# Fitting a nanobody to ZapA

The starting design was a nanobody lying across a largely helical face of the cell division protein ZapA from Nitrososphaerota.

Target sequence: MVTQSITVNGRNYTIILSEQTTMLVTRLRRLYNASYGDVESFDEISGAISSTINELRKHSINPEPREDDLDGVIQALLKLFEKKDANKS

Starting nanobody: QVQLQESGGGLVQAGGSLRLSCVASGRSISELMNVWFRQAPGKERKFVAAIFSEITTYAESVKGRFTISRDNAKNTVHLQMNSLKPEDTAVYYCHSVSLTGLEKYWGKGTQVTVSS

Folding the sequences together gives this model.
């Protein structure tokens, strides 16, 4: 099992670098870039974003992140997988 | 106990600029997905722009003219609106959803009127 440590607001988190984590981060990035036009479509997309974040919290990050760290952890995840992708041409 | 308060609306001539602000109280904006919607008279609320974890998304009709940003130190989300058109006339609403999806908040809106 491959892991990566990160620090957010002085707290350490371990990221599990599994295929599941990769799939969830890929899904999250796609959802963040989705198109929507009205409140109903935004509610659907934001619900899927929250569901994906909740999967990441439970399965990919140890310990489960504090709510006030969650944005920082998500930013770190997005950056981590962006760098990994850039190293693979 | 989260409240969102918009400001910065007003009357402006076409081609002009306005900067909207949405100040949050009761919770850090870093814990929220932050969005601007707008509503023209007799129309539904329409998406304008969103910011999630520094990723920004825009409605096609405002792309290149509007910029969403946030200032975590002031707990404020901004919407810079340039090259305004009469079609941009609407009440602009600040909206926030917690990252976990459990909490949703709306501001009361601020009027933007663009005259030709």
């Amino acid at each position: 099992m491959v892991t990566q440590s990160i620090t957010v607001n002085g707290r350490n988190y371990t990221i599990i670098l599994s295929e599941q984590t990769t799939m969830l981060v890929t899904r999250l990035r796609r959802l963040y870039n989705a198109s929507y036009g009205d409140v109903e479509s935004f509610d659907e997309i934001s619900g899927a974003i929250s569901s994906t974040i909740n999967e990441l919290r439970k399965h990919s990050i140890n310990p489960e992140p504090r709510e006030d760290d969650l944005d920082g952890v998500i930013q770190a995840l997005l950056k981590l997988f962006e760098k990994k992708d850039a190293n693979k041409s | 106990q989260v409240q969102l308060q918009e400001s910065g609306g007003g009357l402006v001539q076409a081609g002009g600029s306005l900067r909207l602000s949405c100040v949050a109280s009761g919770r850090s904006i870093s814990e929220l997905m932050n969005v601007w919607f707008r509503q023209a008279p007799g129309k539904e609320r329409k998406f304008v722009a969103a910011i999630f974890s520094e990723i920004t998304t825009y409605a096609e009709s405002v792309k290149g003219r509007f910029t969403i940003s946030r200032d975590n130190a002031k707990n404020t989300v901004h919407l810079q609106m340039n090259s305004l058109k009469p079609e941009d006339t609407a009440v602009y609403y600040c909206h926030s959803v917690s990252l976990t999806g459990l909490e949703k908040y709306w501001g009361k809106g601020t009027q933007v009127t663009v005259s030709s």

Residues are numbered sequentially along each chain, not by an antibody scheme. Every structure and every effect on binding here came from computation, and none was measured.

The nanobody used its framework as well as its three binding loops, the CDRs. Framework residues covered target Y36, G37, V39 and F42. CDR2 met target Y32 and D71, CDR3 ran past target D43 and S50, and CDR1 reached target I49 and E67.

## 1. R27H

The first design, R27H in CDR1, left predicted binding about unchanged. Arginine had formed a salt bridge with target E67, which histidine only grazed, while binder E54 picked up target Q75. The bridge seemed dispensable, but the starting sequence remained the working design.

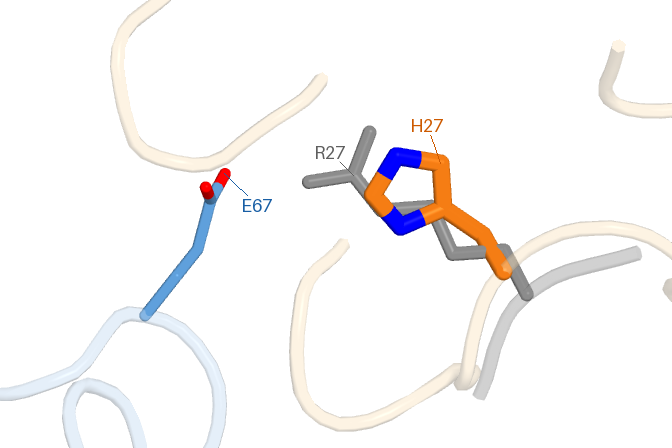
R27H beside target E67, with the old side chain in gray, the new one in orange and target residues in blue. These views use one predicted model apiece and draw its polar contacts as dashes; the text counts only contacts that most of the models share.

## 2. G101T

G101T in CDR3 brought a predicted gain and entered the working design. Glycine's backbone had hydrogen-bonded to target S50, yet threonine found no lasting partner, and binder K104 lost its salt bridge to target D43. So where did the gain come from? Possibly from a shift in seating, since binder S30 and the S53 backbone now engaged target D71, and binder F52 reached target I74.

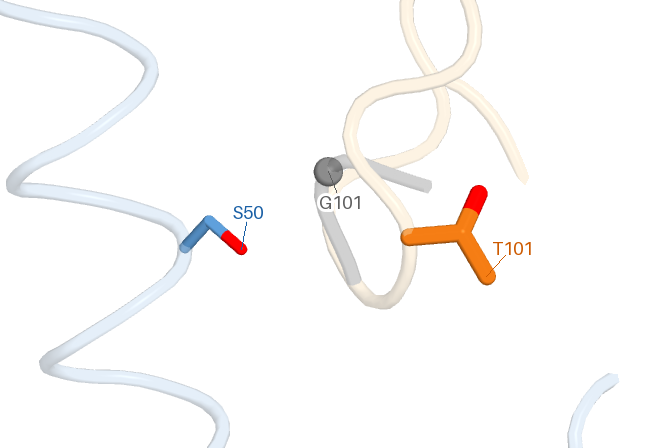
G101T shown with target S50.

## 3. I55W, L99D and T100N

Combining I55W in CDR2 with L99D and T100N in CDR3 gave a large predicted loss. Tryptophan traded target L78 for R29 and N33, and asparagine lost threonine's hydrogen bond to target E67. Aspartate gave up leucine's packing against target I49 and I53 and put negative charge near target D71. Repulsion was plausible, though no replacement was tested alone here.

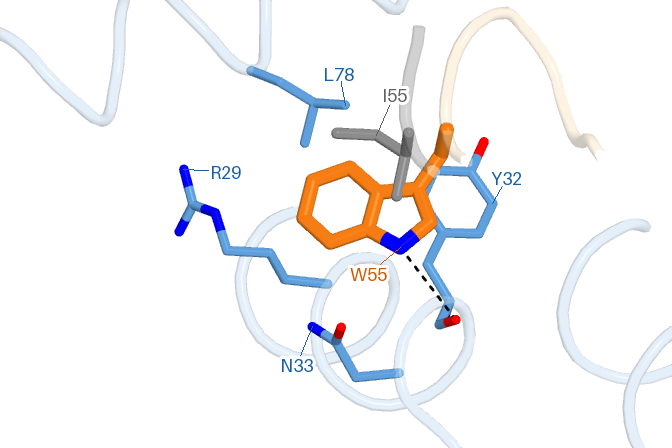
I55W among target R29, Y32, N33 and L78.

## 4. R27F, S53N and L102T

With R27F, S53N and L102T, one in each loop, predicted affinity fell sharply. Phenylalanine lost the salt bridge to target E67, and threonine lost most of leucine's contact with target G47 and S50. Binder S53 had hydrogen-bonded to target D71, whereas asparagine merely rested against it. Any of these could have contributed.

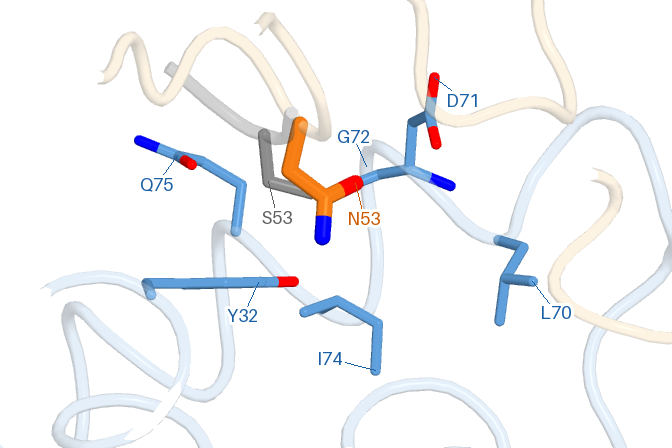
S53N with target Y32, D71, I74 and Q75.

## 5. R27W, F52Y and S53Y

The aromatic replacements R27W, F52Y and S53Y ranked far worse. Tryptophan lost the bridge to target E67, and binder Y52 kept target Y32 but released I74. Binder Y53 only brushed target Q75, leaving none of serine's hydrogen bonds to target D71, which probably loosened CDR2.

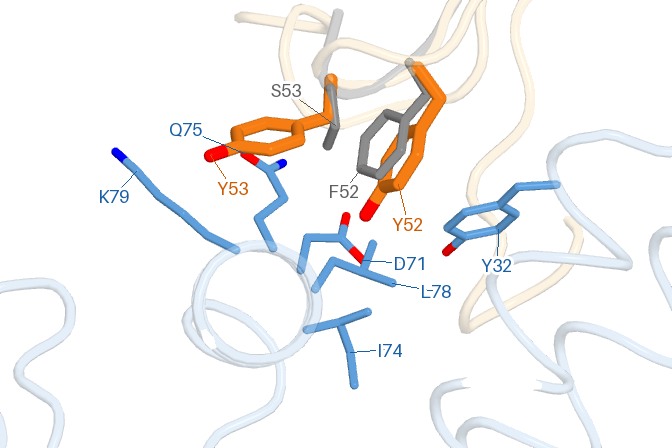
S53Y and F52Y near target Y32, D71, I74 and Q75, with the old binder overlaid on the new pose.

## 6. S53V, V97E and K104S

S53V, V97E and K104S were predicted to diminish binding greatly. Valine touched target Q75 without serine's bonds to D71. In CDR3, glutamate exchanged packing on target F42 for a hydrogen bond to S46, but sat near the target's acidic D43, which binder position 104 no longer contacted. Both lost bonds and like charges may have mattered.

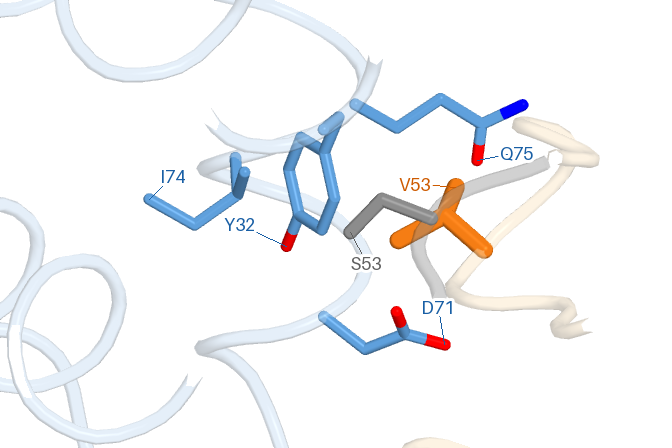
S53V alongside target Y32, D71, I74 and Q75.

## 7. E31D, E54S and K104H

Next came E31D, E54S and K104H, and predicted binding was reduced. Aspartate in CDR1 kept a negative charge near target E67 while its packing moved to L70. Serine hydrogen-bonded to target Q75, where glutamate had packed, and histidine stayed against target D43. Binder S30 lost target D71, but these modest changes offered no clear explanation.

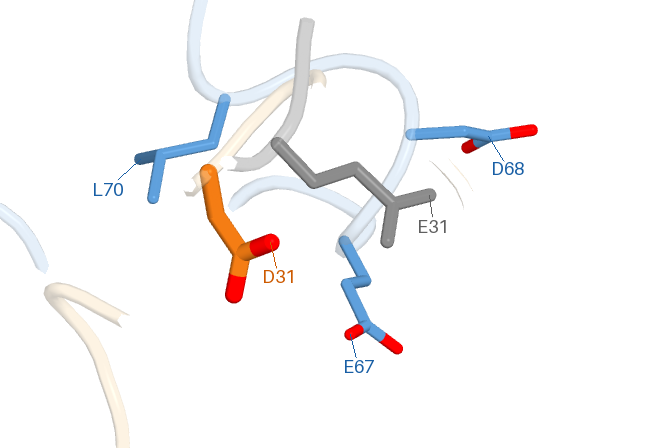
E31D near target E67, D68 and L70.

## 8. M33W

On its own, M33W in CDR1 ranked worse. Tryptophan kept methionine's contacts with target Y36, F42 and I49 and added Y32 and S46. However, binder S30 came off target D71, and binder V97 off target F42. The bulky ring may have won its contacts by displacing other parts of the nanobody.

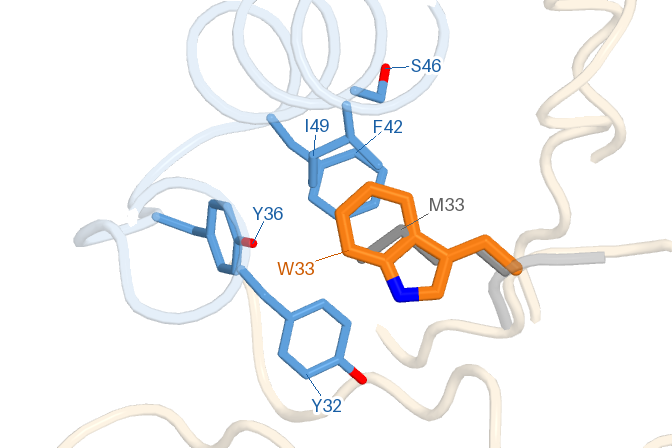
M33W amid target Y32, Y36, F42, S46 and I49.

## 9. T100N

T100N alone produced a predicted loss. Threonine had packed against target R57 and E67 and hydrogen-bonded to the latter. Asparagine bonded to both, but the packing disappeared, and binder F52 and S53 lost target I74. The added polar contact apparently did not repay a looser fit.

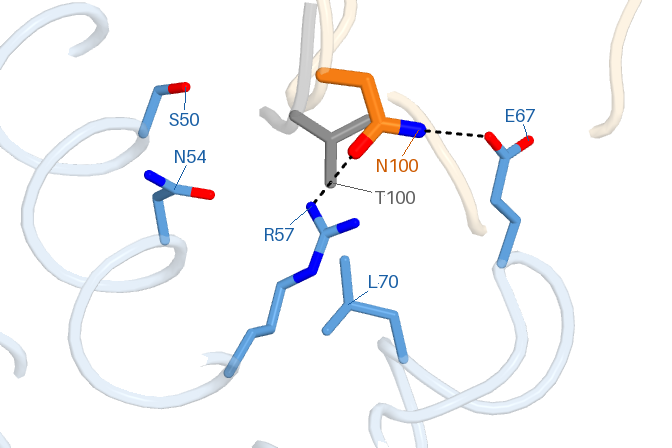
T100N with target S50, N54, R57, E67 and L70.

## 10. F52L, S53L and T57I

When CDR2 took F52L, S53L and T57I, predicted affinity fell. Binder L52 kept target Y32 and traded I74 for F42. Binder L53 lay against target D71 without serine's hydrogen bonds, and isoleucine touched target Y36 instead of bonding to the Y32 backbone. Hydrophobic contact seemed a poor substitute for those polar anchors.

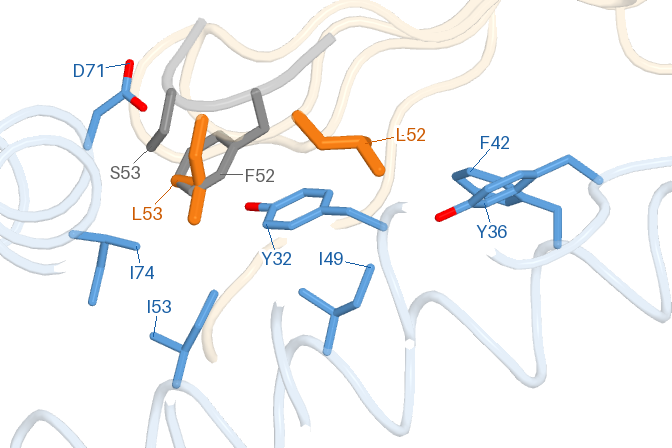
S53L and F52L among target Y32, F42, I53, D71 and I74.

## 11. M33L, S53Q and L102N

M33L, S53Q and L102N were predicted to boost binding, and all joined G101T in the working design. Glutamine hydrogen-bonded to both target D71 and Y32 while keeping serine's packing on I74 and Q75. Of methionine's partners, leucine retained only target I49, as binder F52 took over target Y36 and F42. Asparagine swapped packing on target G47 and S50 for a hydrogen bond to S46. Glutamine's longer reach was an attractive explanation, but the gain belonged to the set.

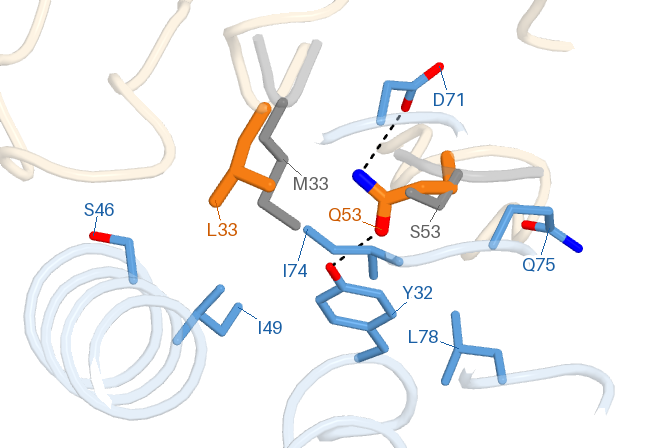
S53Q and M33L with target Y32, I49, D71, I74 and Q75.

## 12. F52Y, Q53A and T57N

F52Y, Q53A and T57N ranked about level with the working design and were not kept. Alanine lost glutamine's link to target Y32 but bonded to target D71 through its own backbone. Tyrosine added a hydrogen bond to target Y36, and asparagine added one to the backbone of target A34. Gains and losses may have cancelled.

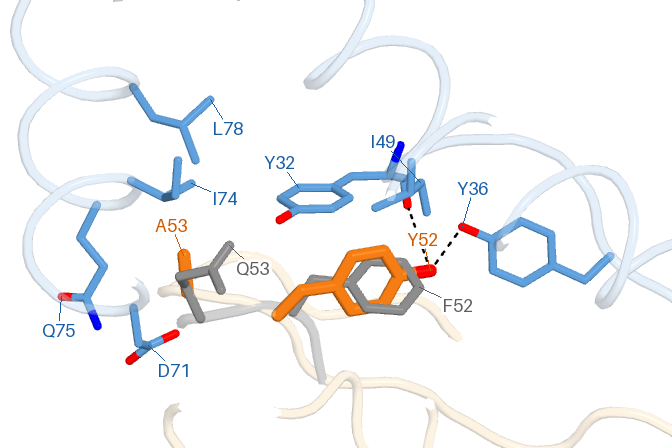
F52Y and Q53A near target Y32, Y36, I49, D71 and Q75.

## 13. T57L

The single replacement T57L caused a large predicted loss. Leucine lay against target Y32, N33 and Y36, but lacked the hydroxyl with which threonine had bonded to the Y32 backbone. Binder F47 also lost packing on target G37, and binder F52 on target Y36. That hydrogen bond probably helped seat this whole region.

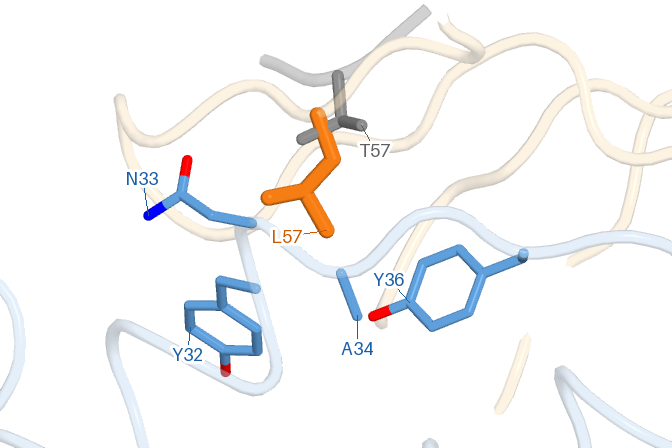
T57L beside target Y32, N33, A34 and Y36.

## 14. F52Y, I55L and K104H

After F52Y, I55L and K104H, predicted binding was greatly reduced. Leucine added target L78 and histidine added target F42, but tyrosine lost phenylalanine's packing on target Y36 and F42. Tyrosine had held Y36 in design 12, so its fit appeared to depend on the accompanying replacements.

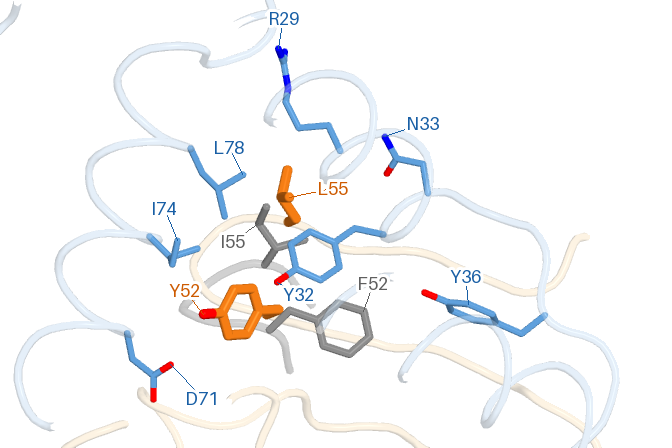
F52Y and I55L with target Y32, Y36, I74 and L78.

## 15. F52I, V97W and L99S

The design carrying F52I, V97W and L99S ranked far worse. Isoleucine kept target Y32 but lost Y36 and F42. Serine preserved the backbone bond to target S50 without leucine's packing on target I53 and L70. Tryptophan extended from target S46 to I49, perhaps too little to offset the hydrophobic contact removed.

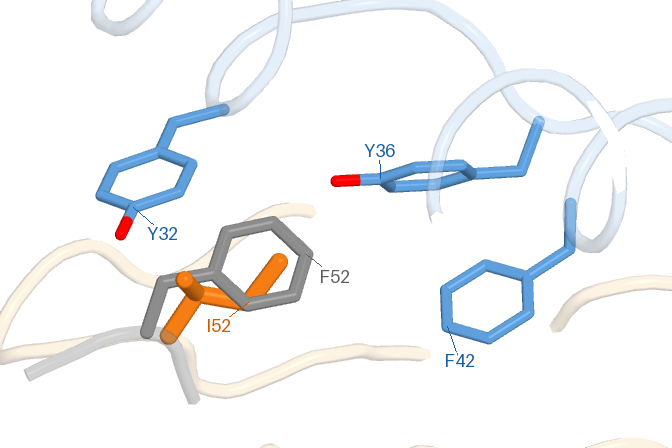
F52I next to target Y32, Y36 and F42.

## 16. E31D

Tried alone, E31D left predicted affinity essentially where it was, and the working design kept glutamate. Both acids lay against target E67, so shortening the side chain presumably did little to ease the pairing of like charges.

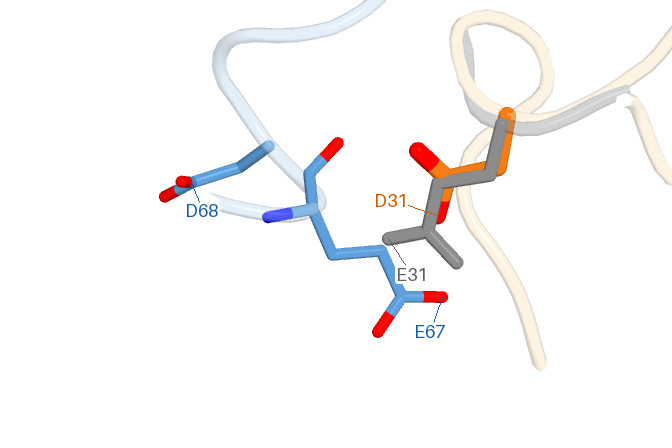
E31D beside target E67 and D68.

## 17. Q53F

Q53F was predicted to diminish binding. Phenylalanine still touched target D71, I74 and Q75 and reached I53, but its ring could not reproduce glutamine's hydrogen bonds to target Y32 and D71. Binder F52 also slipped off target Y36 and F42. Filling this site evidently did not suffice without a polar attachment.

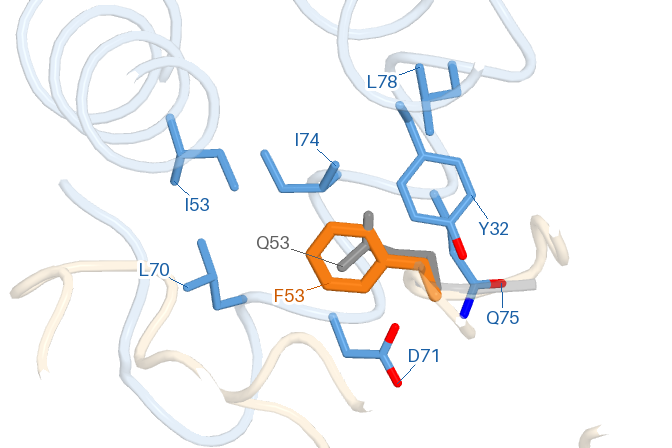
Q53F among target Y32, I53, D71, I74 and Q75.

## 18. L33M, T57N and K104H

With L33M, T57N and K104H, predicted binding improved, and all were kept. The restored methionine touched target S46 as well as I49. Asparagine retained threonine's bond to the target Y32 backbone and added one to that of A34. Histidine hydrogen-bonded to target D43, where lysine had only packed. Each could have helped, but their shares were not separated.

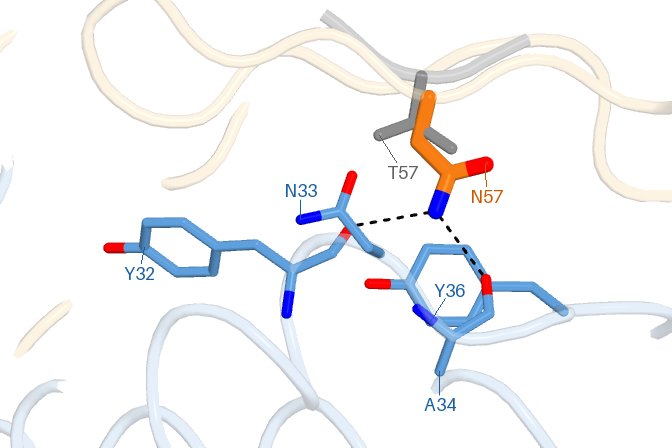
T57N with target Y32, N33, A34 and Y36.

## The final design and what ZapA asked of it

Design 18 was the best overall: QVQLQESGGGLVQAGGSLRLSCVASGRSISELMNVWFRQAPGKERKFVAAIFQEITNYAESVKGRFTISRDNAKNTVHLQMNSLKPEDTAVYYCHSVSLTTNEHYWGKGTQVTVSS

It carried S53Q, T57N, G101T, N102 in place of leucine, and K104H. It ranked far better than the start, with a confidently predicted interface.

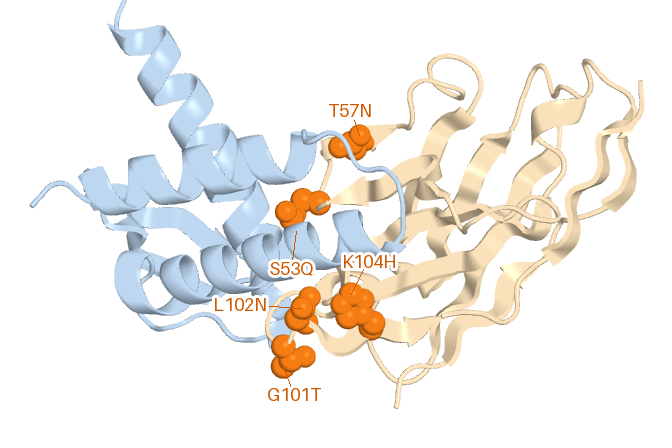
The final complex, with the target in pale blue, the binder in pale orange and side chains that differ from the start as orange spheres.

The predictions favored a hydrophobic center held by polar anchors. Binder F52 covered target Y32, Y36, F42 and I49, with methionine or leucine at binder position 33 alongside and binder V97 and L99 along the target helix. Framework F37, F47 and W106 covered the patch around target V39, although they were never varied.

Among the anchors, binder position 53 did best when it kept a hydrogen bond to target D71, as glutamine, serine and the backbone of alanine did. Position 57 favored threonine or asparagine, able to bond to the target backbone. In CDR3, threonine was preferred to asparagine at 100 and to glycine at 101, while N102 and H104 supplied polar partners for target S46 and D43 within improved combinations.

The predictions argued against tryptophan at binder position 33, large hydrophobic side chains at 53 and nonpolar ones at 57. Less certainly, since the evidence came from combinations, they also disfavored removing the ring at 52 and placing acids at 97 or 99, near target D43 and D71.